Side-chain replacements in a minibinder for a MarR family regulator

The target is a DNA-binding MarR family transcriptional regulator from Hyphomicrobiales.

Target sequence: MSAVSAPEPAYRLDEQVGFVLRQVQQRHTGIFAAAFGDDMTPTQWSALVRLAEAGECSQNHLGRLIATDVATIKGIADRLIRRGLVETRADPADRRRLLLRLTEAGHDAYRTRAATALDVSSETLAPLSKTEQATLLRLLDRLR

Starting binder: SDEAYVERLASMSAEEFRAYVERNFGPSLEKLRRALPPGASPEEIYAAAKERYGDFALFIFFLFDAYLLALRGPGKEERRRRAREYFRRFRQ

Predicted structure:
């Protein structure tokens, strides 16, 4: 008489949300790269958009707004500053802190590339109906 | 501002403007063109731009119209005049 073990569970990678999200992100990143080329990365674009919305904010606050760590946001900000798209000034309330804002060239870059960015979103979501796209975005929002 | 940006674009020579638009907006304008019937009115073009590009619709509409003008030869003064007209007409 042998011990009968329970059937071993099968871990189905294609059913795991982390793996699926990574594949969808890779699809989006590829579409973004095809549309933007070497102009900027998705995180650089996100930083530019958040500054356009906020007007001005600290570097660490910007990092939180785009969900990136301190070292990464510093590299993004430095690159955008080198490109003349972002400028700094001392925070009058805390002289140890620098505030970032878009230059006029930065606002122009936002205006110039916003349609391309919207086309990237549309192409990423194109396999879905309009109703499914709205549902997906609502469900993803509940997960963040 | 949006008007200042449009004015700077409209102030380019026709060749500079065409190259800038083709480089930065070519695929977007082609997608818009394919969504429109031949001979679409300004209102139809703006509505299609609004559907696809939302708050950027007025800007995309300007580029679409001004690019077609630049292909036909009218100079920067006409592009600037139409930009101002479209901002007045569709800003509401």
């Amino acid at each position: 008489m042998s011990a009968v073990s329970a059937p071993e569970p099968a871990y189905r990678l294609d059913e795991q949300v982390g793996f699926v999200l990574r594949q969808v992100q890779q699809r989006h990143t590829g579409i973004f790269a095809a549309a933007f080329g070497d102009d900027m990365t998705p995180t650089q674009w996100s930083a530019l958009v958040r500054l356009a919305e906020a007007g001005e904010c600290s570097q660490n606050h910007l990092g939180r707004l785009i969900a990136t760590d301190v070292a990464t946001i510093k590299g993004i900000a430095d690159r955008l500053i080198r490109r003349g798209l972002v400028e700094t000034r001392a925070d009058p309330a805390d002289r140890r802190r620098l505030l970032l804002r878009l230059t006029e060239a930065g606002h122009d870059a936002y205006r110039t590339r916003a349609a391309t960015a919207l086309d990237v979103s549309s192409e990423t979501l194109a396999p879905l109906s309009k109703t499914e796209q709205a549902t997906l975005l609502r469900l993803l929002d509940r997960l963040r | 501002s949006d008007e200042a940006y449009v004015e700077r674009l409209a102030s380019m020579s026709a060749e500079e403007f065409r190259a800038y638009v083709e480089r930065n907006f070519g695929p977007s304008l082609e997608k818009l063109r394919r969504a429109l019937p031949p001979g679409a009115s300004p209102e139809e073009i703006y509505a299609a731009a609004k559907e696809r590009y939302g708050d950027f619709a007025l800007f995309i509409f300007f580029l679409f119209d001004a690019y077609l003008l630049a292909l036909r030869g009218p100079g920067k003064e006409e592009r600037r005049r139409r930009a101002r007209e479209y901002f007045r007409r569709f800003r509401q």

All structures here are computed, and every verdict on binding comes from a prediction of the interface rather than a measurement.

1. The first variant makes the replacements R52N and Y53S in binder helix 4, and it ranks far lower than the starting design. Originally, Arg52 forms a salt bridge with target Asp119, while Tyr53 hydrogen-bonds to that aspartate and rests against target Ala115 and Leu118. The variant cannot be placed reliably on the target, plausibly because two short, neutral side chains supply neither the charge nor the broad aromatic surface.

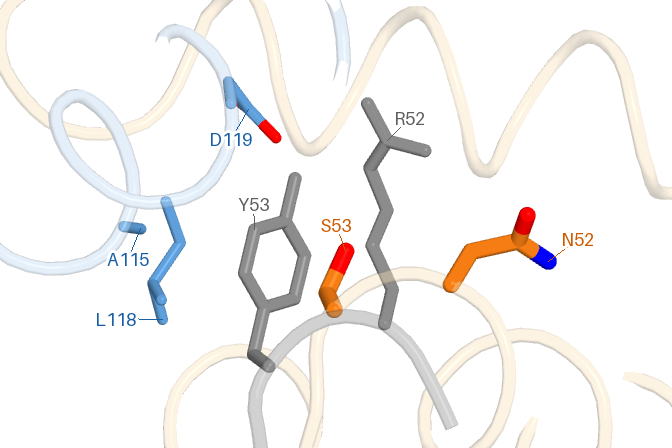
R52N and Y53S are overlaid on the earlier pose, with old side chains gray, new ones orange, and target Ala115, Leu118 and Asp119 blue. In every panel, a dashed line is a polar contact in that particular model; the text follows the consensus of the predictions, so the two can differ.

2. D2G in helix 1 and Y20F in helix 2 bring a large predicted loss. In the starting binder, Asp2 pairs with target Arg111 and Tyr20 hydrogen-bonds to target Thr112. Glycine drops the charge and phenylalanine drops the hydroxyl, so either could explain why the model finds no dependable binding position.

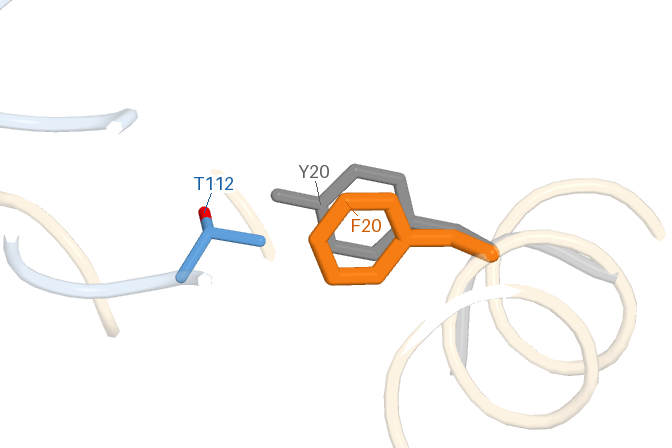
Y20F is overlaid on the earlier pose beside target Thr112.

3. With R8K in helix 1 and F59Y in helix 5, the variant scores below the starting design. Binder Arg8 bridges to target Glu104 and Asp108, despite the nearby positive charge of target Arg111, which binder Phe59 grazes. Lysine keeps the charge but may span two carboxylates less well than arginine does. The new contacts are too uncertain to confirm this.

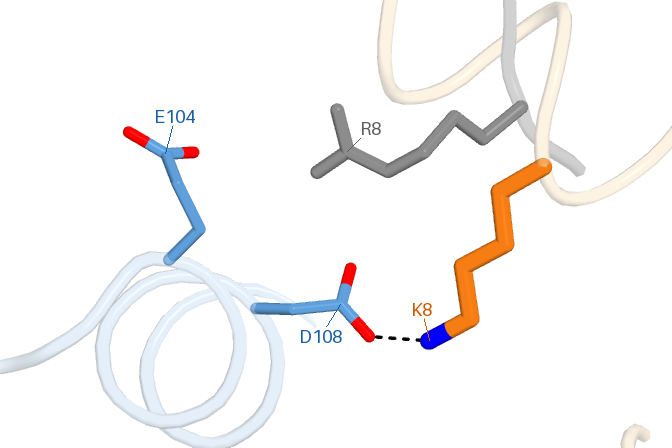
R8K is shown with target Glu104 and Asp108.

4. Y5F in helix 1 and R52Y in helix 4 come out ahead in the prediction, making this variant the current lead. Phe5 still lies against target Asp108 and Arg111 but gives up the contact and hydrogen bond with Thr112. Tyr52 loses the bridge to target Asp119 and only brushes Leu118. Elsewhere, binder Lys31 takes over that bridge, while binder Tyr20 and Phe25 gain packing against target Thr112 and Ala115 respectively. The benefit may come from these indirect adjustments.

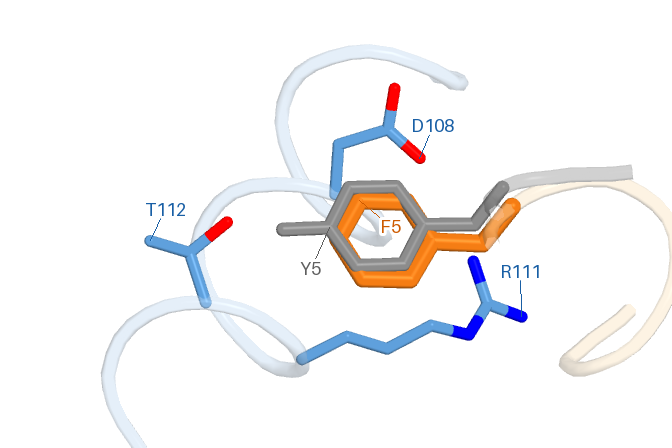
Y5F is shown with target Asp108, Arg111 and Thr112.

5. S1A at the binder's amino terminus and N24Q in helix 2 leave it much less likely to bind, by the model. In the current lead, Ser1 only skims target Arg111, whereas Asn24 sits against target Thr112. Glutamine carries the same amide one carbon farther out and may fit poorly, though there is no trustworthy complex in which to check.

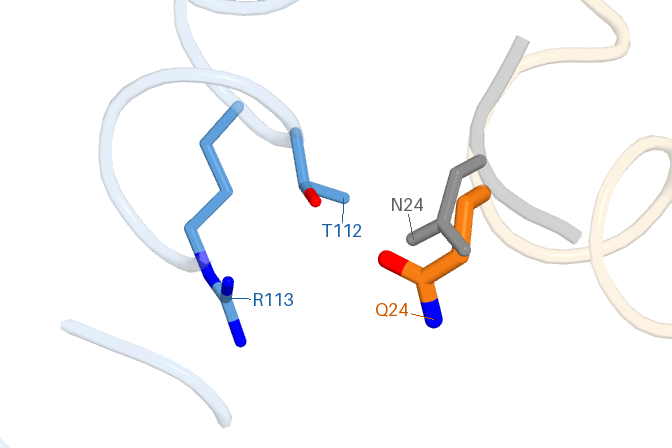
N24Q appears beside target Thr112 and Arg113.

6. K31F in helix 3 and F56Y in helix 5 score far below the current lead. Phenylalanine cannot reproduce the salt bridge from binder Lys31 to target Asp119. Tyrosine adds a polar hydroxyl to a ring that nestles among target Tyr110, Ala114 and Leu118. The variant's placement is uncertain, and the two effects cannot be separated.

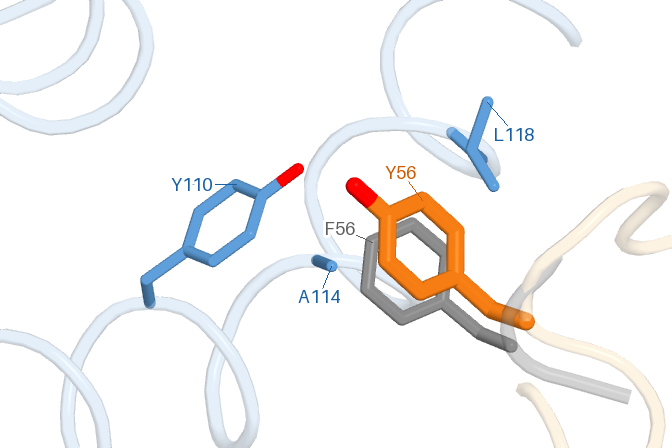
F56Y is overlaid on the earlier pose near target Tyr110, Ala114 and Leu118.

7. Combining F5Y with K50E and Y53F, the latter two in helix 4, gives a large predicted loss. Position 5 regains its original tyrosine, and binder Lys50 has no persistent partner, although reversing its charge could still matter. Y53F removes the hydroxyl suited to bonding with target Asp119. That is a reasonable suspect, but the model offers no reliable geometry to support it.

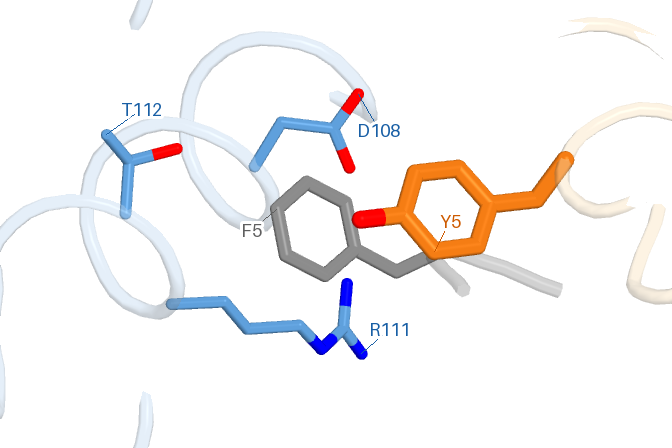
F5Y is overlaid on the earlier pose near target Asp108, Arg111 and Thr112.

8. The variant carrying F5S and F59W ranks lower than the current lead. Trp59 turns a glancing contact with target Arg111 into close packing and a hydrogen bond to its backbone. Ser5, however, scarcely reaches target Asp108, where phenylalanine covered both Asp108 and Arg111. Binder Tyr20 and Phe25 also lose their packing against target Thr112 and Ala115. These losses seem to outweigh the new bond.

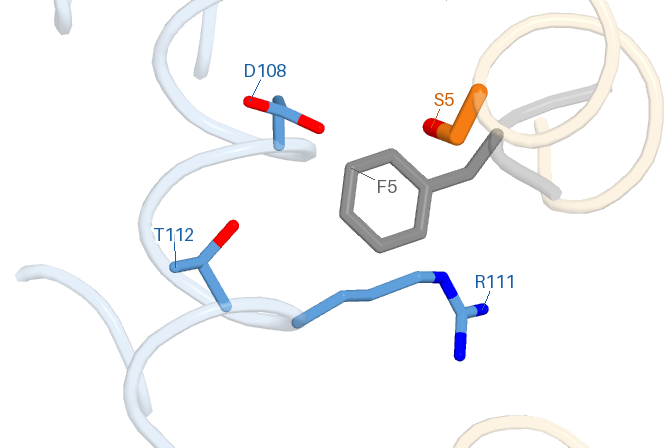
F5S is drawn with target Asp108, Arg111 and Thr112.

9. N24H and Y52L together come out behind in the prediction. His24 preserves the contact with target Thr112 and adds a backbone hydrogen bond with Thr116, and binder Lys31 gains a bond to target Ser122. Leu52 gives up only a faint touch on target Leu118. The contacts do not explain this result.

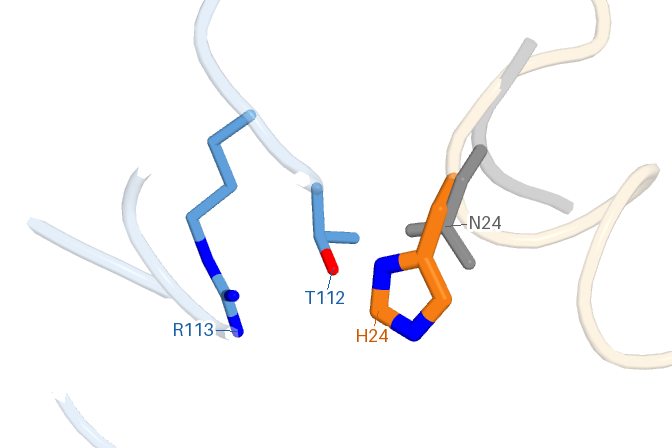
N24H is shown with target Thr112 and Arg113.

10. A large predicted loss follows from Y20L and F56R. Leucine cannot make the hydrogen bond that binder Tyr20 offers target Thr112. Arginine puts a charge where binder Phe56 meets the mostly nonpolar target patch of Tyr110, Ala114 and Leu118. Burying an unpaired charge is generally costly, which may help explain why no clear binding arrangement emerges.

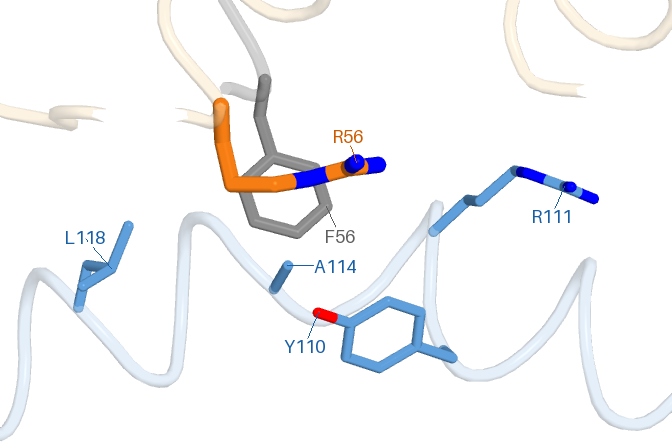
F56R appears with target Tyr110, Arg111, Ala114 and Leu118.

11. F5L, Y20H and K31R rank far lower as a group. Leucine removes the flat ring lying on target Asp108 and Arg111, histidine shortens the reach toward target Thr112, and arginine reshapes the charge facing target Asp119. Each keeps some of the old chemistry, so shape may matter, but the variant's contacts cannot be assigned with confidence.

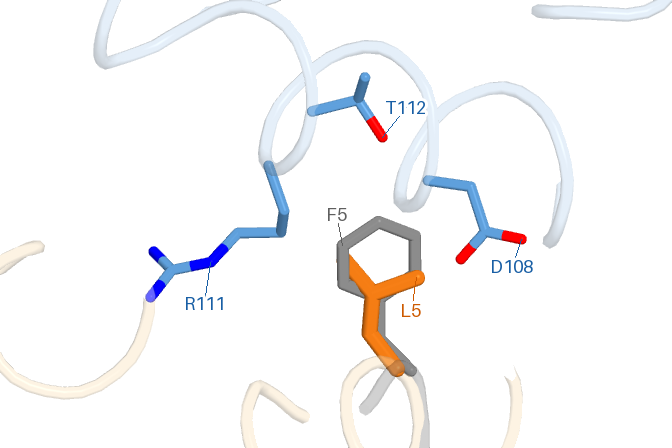
F5L is shown beside target Asp108, Arg111 and Thr112.

12. With D2L and F5Y, both in helix 1, the binder is less likely to bind, by the model. Leu2 loses the salt bridge to target Arg111 and finds no lasting substitute. Tyr5 restores the hydrogen bond to target Thr112, yet binder Tyr20 and Phe25 no longer press against target Thr112 and Ala115. The starting design, also with Tyr5, lacks that packing too, suggesting that position 5 influences how the binder settles.

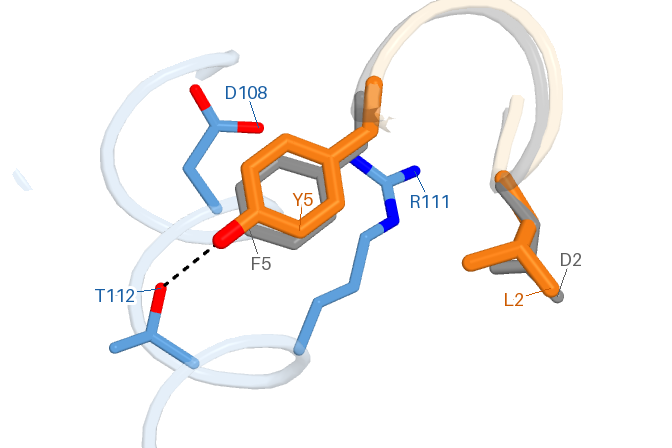
F5Y and D2L are drawn with target Asp108, Arg111 and Thr112.

13. F5W paired with F56V falls far behind in the prediction. Tryptophan enlarges the ring facing target Asp108 and Arg111, while valine shrinks the side chain facing target Tyr110, Ala114 and Leu118. Valine is hydrophobic but may be too short to cover that patch. This remains an inference, since the model settles on no convincing complex.

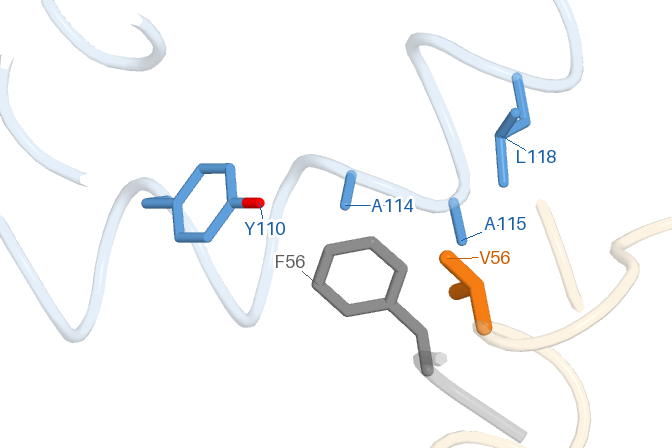
F56V is shown among target Tyr110, Ala114, Ala115 and Leu118.

14. The replacements D2Y and Y53N score far below the current lead. The first removes the negative charge that pairs with target Arg111. The second replaces a ring spanning target Ala115, Leu118 and Asp119 with a small amide. Asparagine can form hydrogen bonds but probably lacks tyrosine's reach, and the variant's position on the target is unresolved.

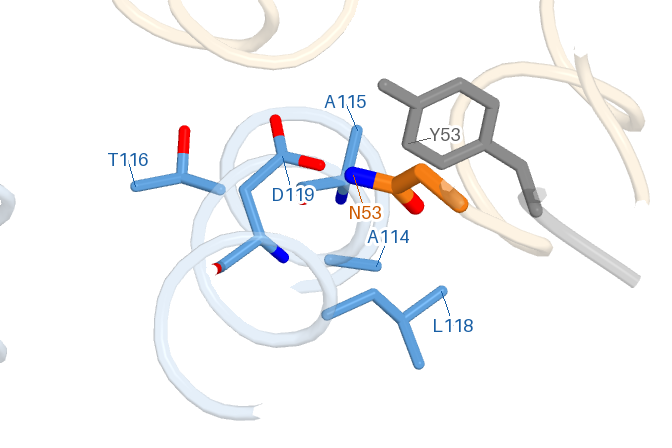
Y53N is overlaid on the earlier pose with target Ala114, Ala115, Thr116, Leu118 and Asp119.

15. F5M and F59A make binding much less likely, by the model. Both remove aromatic rings near target Arg111, which binder Phe5 contacts closely and Phe59 lightly. Flexible methionine and tiny alanine may offer that arginine too little flat surface, although the predicted placement is too doubtful to show it.

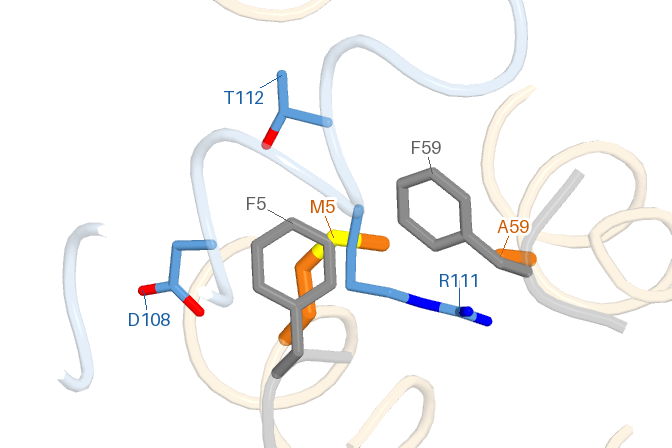
F5M and F59A appear with target Asp108, Arg111 and Thr112.

16. In helix 3, S28A and K31I produce a large predicted loss. Binder Ser28 hydrogen-bonds to target Asp119 in the current lead, and Lys31 forms a salt bridge with it. Neither nonpolar replacement can satisfy a carboxylate, which is a plausible reason why the variant has no well-defined docking position.

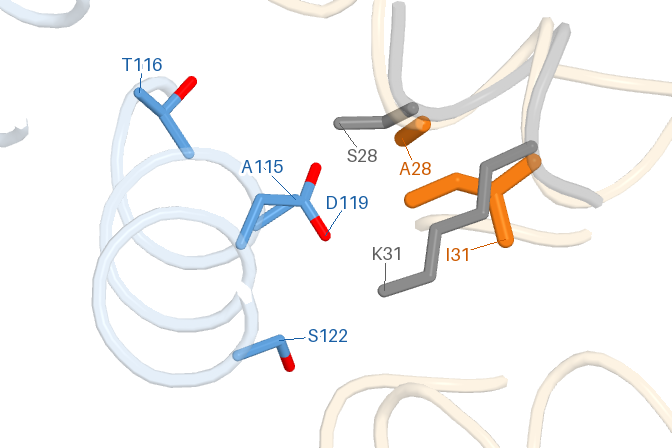
S28A and K31I are overlaid on the earlier pose near target Ala115, Thr116, Asp119 and Ser122.

17. F5W, this time with I60V in helix 5, ranks higher and becomes the current lead. Trp5 keeps the packing against target Asp108 and Arg111 and adds a hydrogen bond to Thr112, presumably through its ring NH. Val60 touches target Ala115 more lightly than isoleucine does. Binder Ser1 gains a backbone hydrogen bond with target Arg111, and binder Asn24 gains one with target Arg113, along with packing there. Binder Phe25 loses its packing against target Thr112. Tryptophan is evidently acceptable in this setting, which points toward F56V as the difficulty in variant 13.

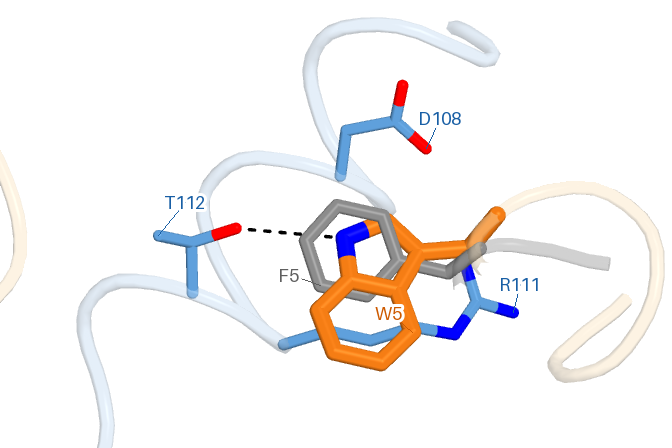
F5W is shown with target Asp108, Arg111 and Thr112.

18. F56Y and L63I, both in helix 5, come out far behind in the prediction. Tyr56 retains the ring's contacts and adds a hydrogen bond to target Tyr110, while Ile63 loses leucine's contact with target Thr112. Binder Phe25 returns to that threonine and binder Glu51 pairs with target Lys130, but the hydrogen bonds just gained by binder Ser1, Trp5 and Asn24 disappear. The binder may have shifted unfavorably, and either replacement could be responsible.

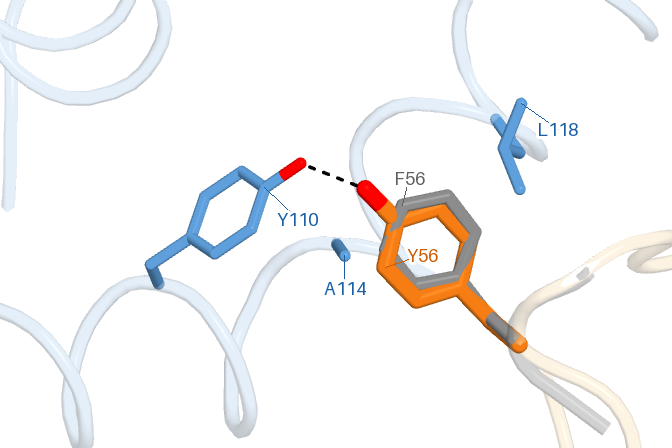
F56Y is drawn with target Tyr110, Ala114 and Leu118.

19. The loop replacements F25V and P74S, together with Y52R in helix 4, yield a predicted gain and are carried forward. Val25 lightly touches target Thr112, Ala115 and Thr116, where phenylalanine leaned on Ala115. Position 52 goes from having no stable partner to bridging target Asp119, as binder Lys31 lets go of it. Binder Ser28 now sits against target Ala115 and hydrogen-bonds to its backbone, perhaps because valine leaves more room. Position 74 has no consistent contact before or after, and no single replacement can take the credit.

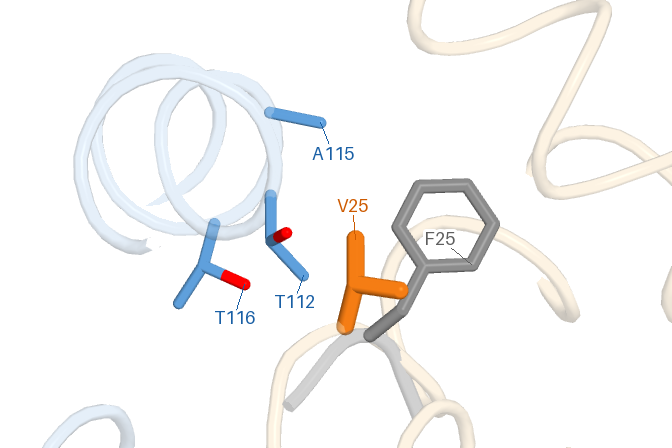
F25V is shown with target Thr112, Ala115 and Thr116.

Variant 19 is the best design overall, ranking far higher than the start with a confidently predicted interface. Its net replacements are Y5W, F25V, I60V and P74S, since position 52 has returned to arginine.

Final binder: SDEAWVERLASMSAEEFRAYVERNVGPSLEKLRRALPPGASPEEIYAAAKERYGDFALFVFFLFDAYLLALRGSGKEERRRRAREYFRRFRQ

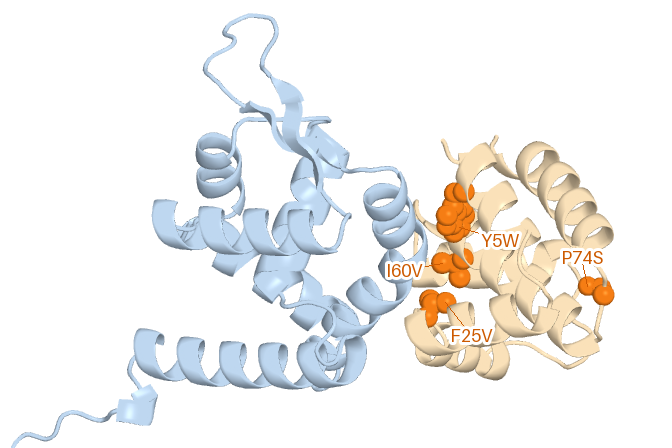
The final complex has the target in pale blue and the binder in pale orange, with orange spheres for side chains that differ from the start.

For this target, the predictions favor aromatic side chains laid along its helical surface and flanked by matching charges. At binder position 5, they favor a ring over target Asp108 and Arg111, with tryptophan also bonding to Thr112. Nearby, binder Asp2 complements target Arg111, and binder Arg8 complements target Glu104 and Asp108. Binder Tyr20, Asn24 and Leu63 surround target Thr112 with a mix of hydrogen bonding and packing, while binder Phe59 rests on target Arg111.

Farther along, the predictions favor binder Phe56 on the target's Tyr110, Ala114 and Leu118 patch, and binder Tyr53 for both its ring and its hydroxyl. Target Asp119 has hydrogen bonds from binder Ser28 and Tyr53 in the best design, and a positive partner, binder Arg52 or Lys31, in every lead. The smaller valine is accommodated at binder positions 25 and 60.

The changes to avoid, by these predictions, are removing the rings at binder positions 5, 20, 53 and 56, adding charge or a hydroxyl at 56, and stripping the polar partners from target Arg111 and Asp119. Because every variant combines replacements, these preferences are inferred from patterns across variants. An extra hydrogen bond is no guarantee of a predicted gain, so each one is best weighed against what changes elsewhere in the interface.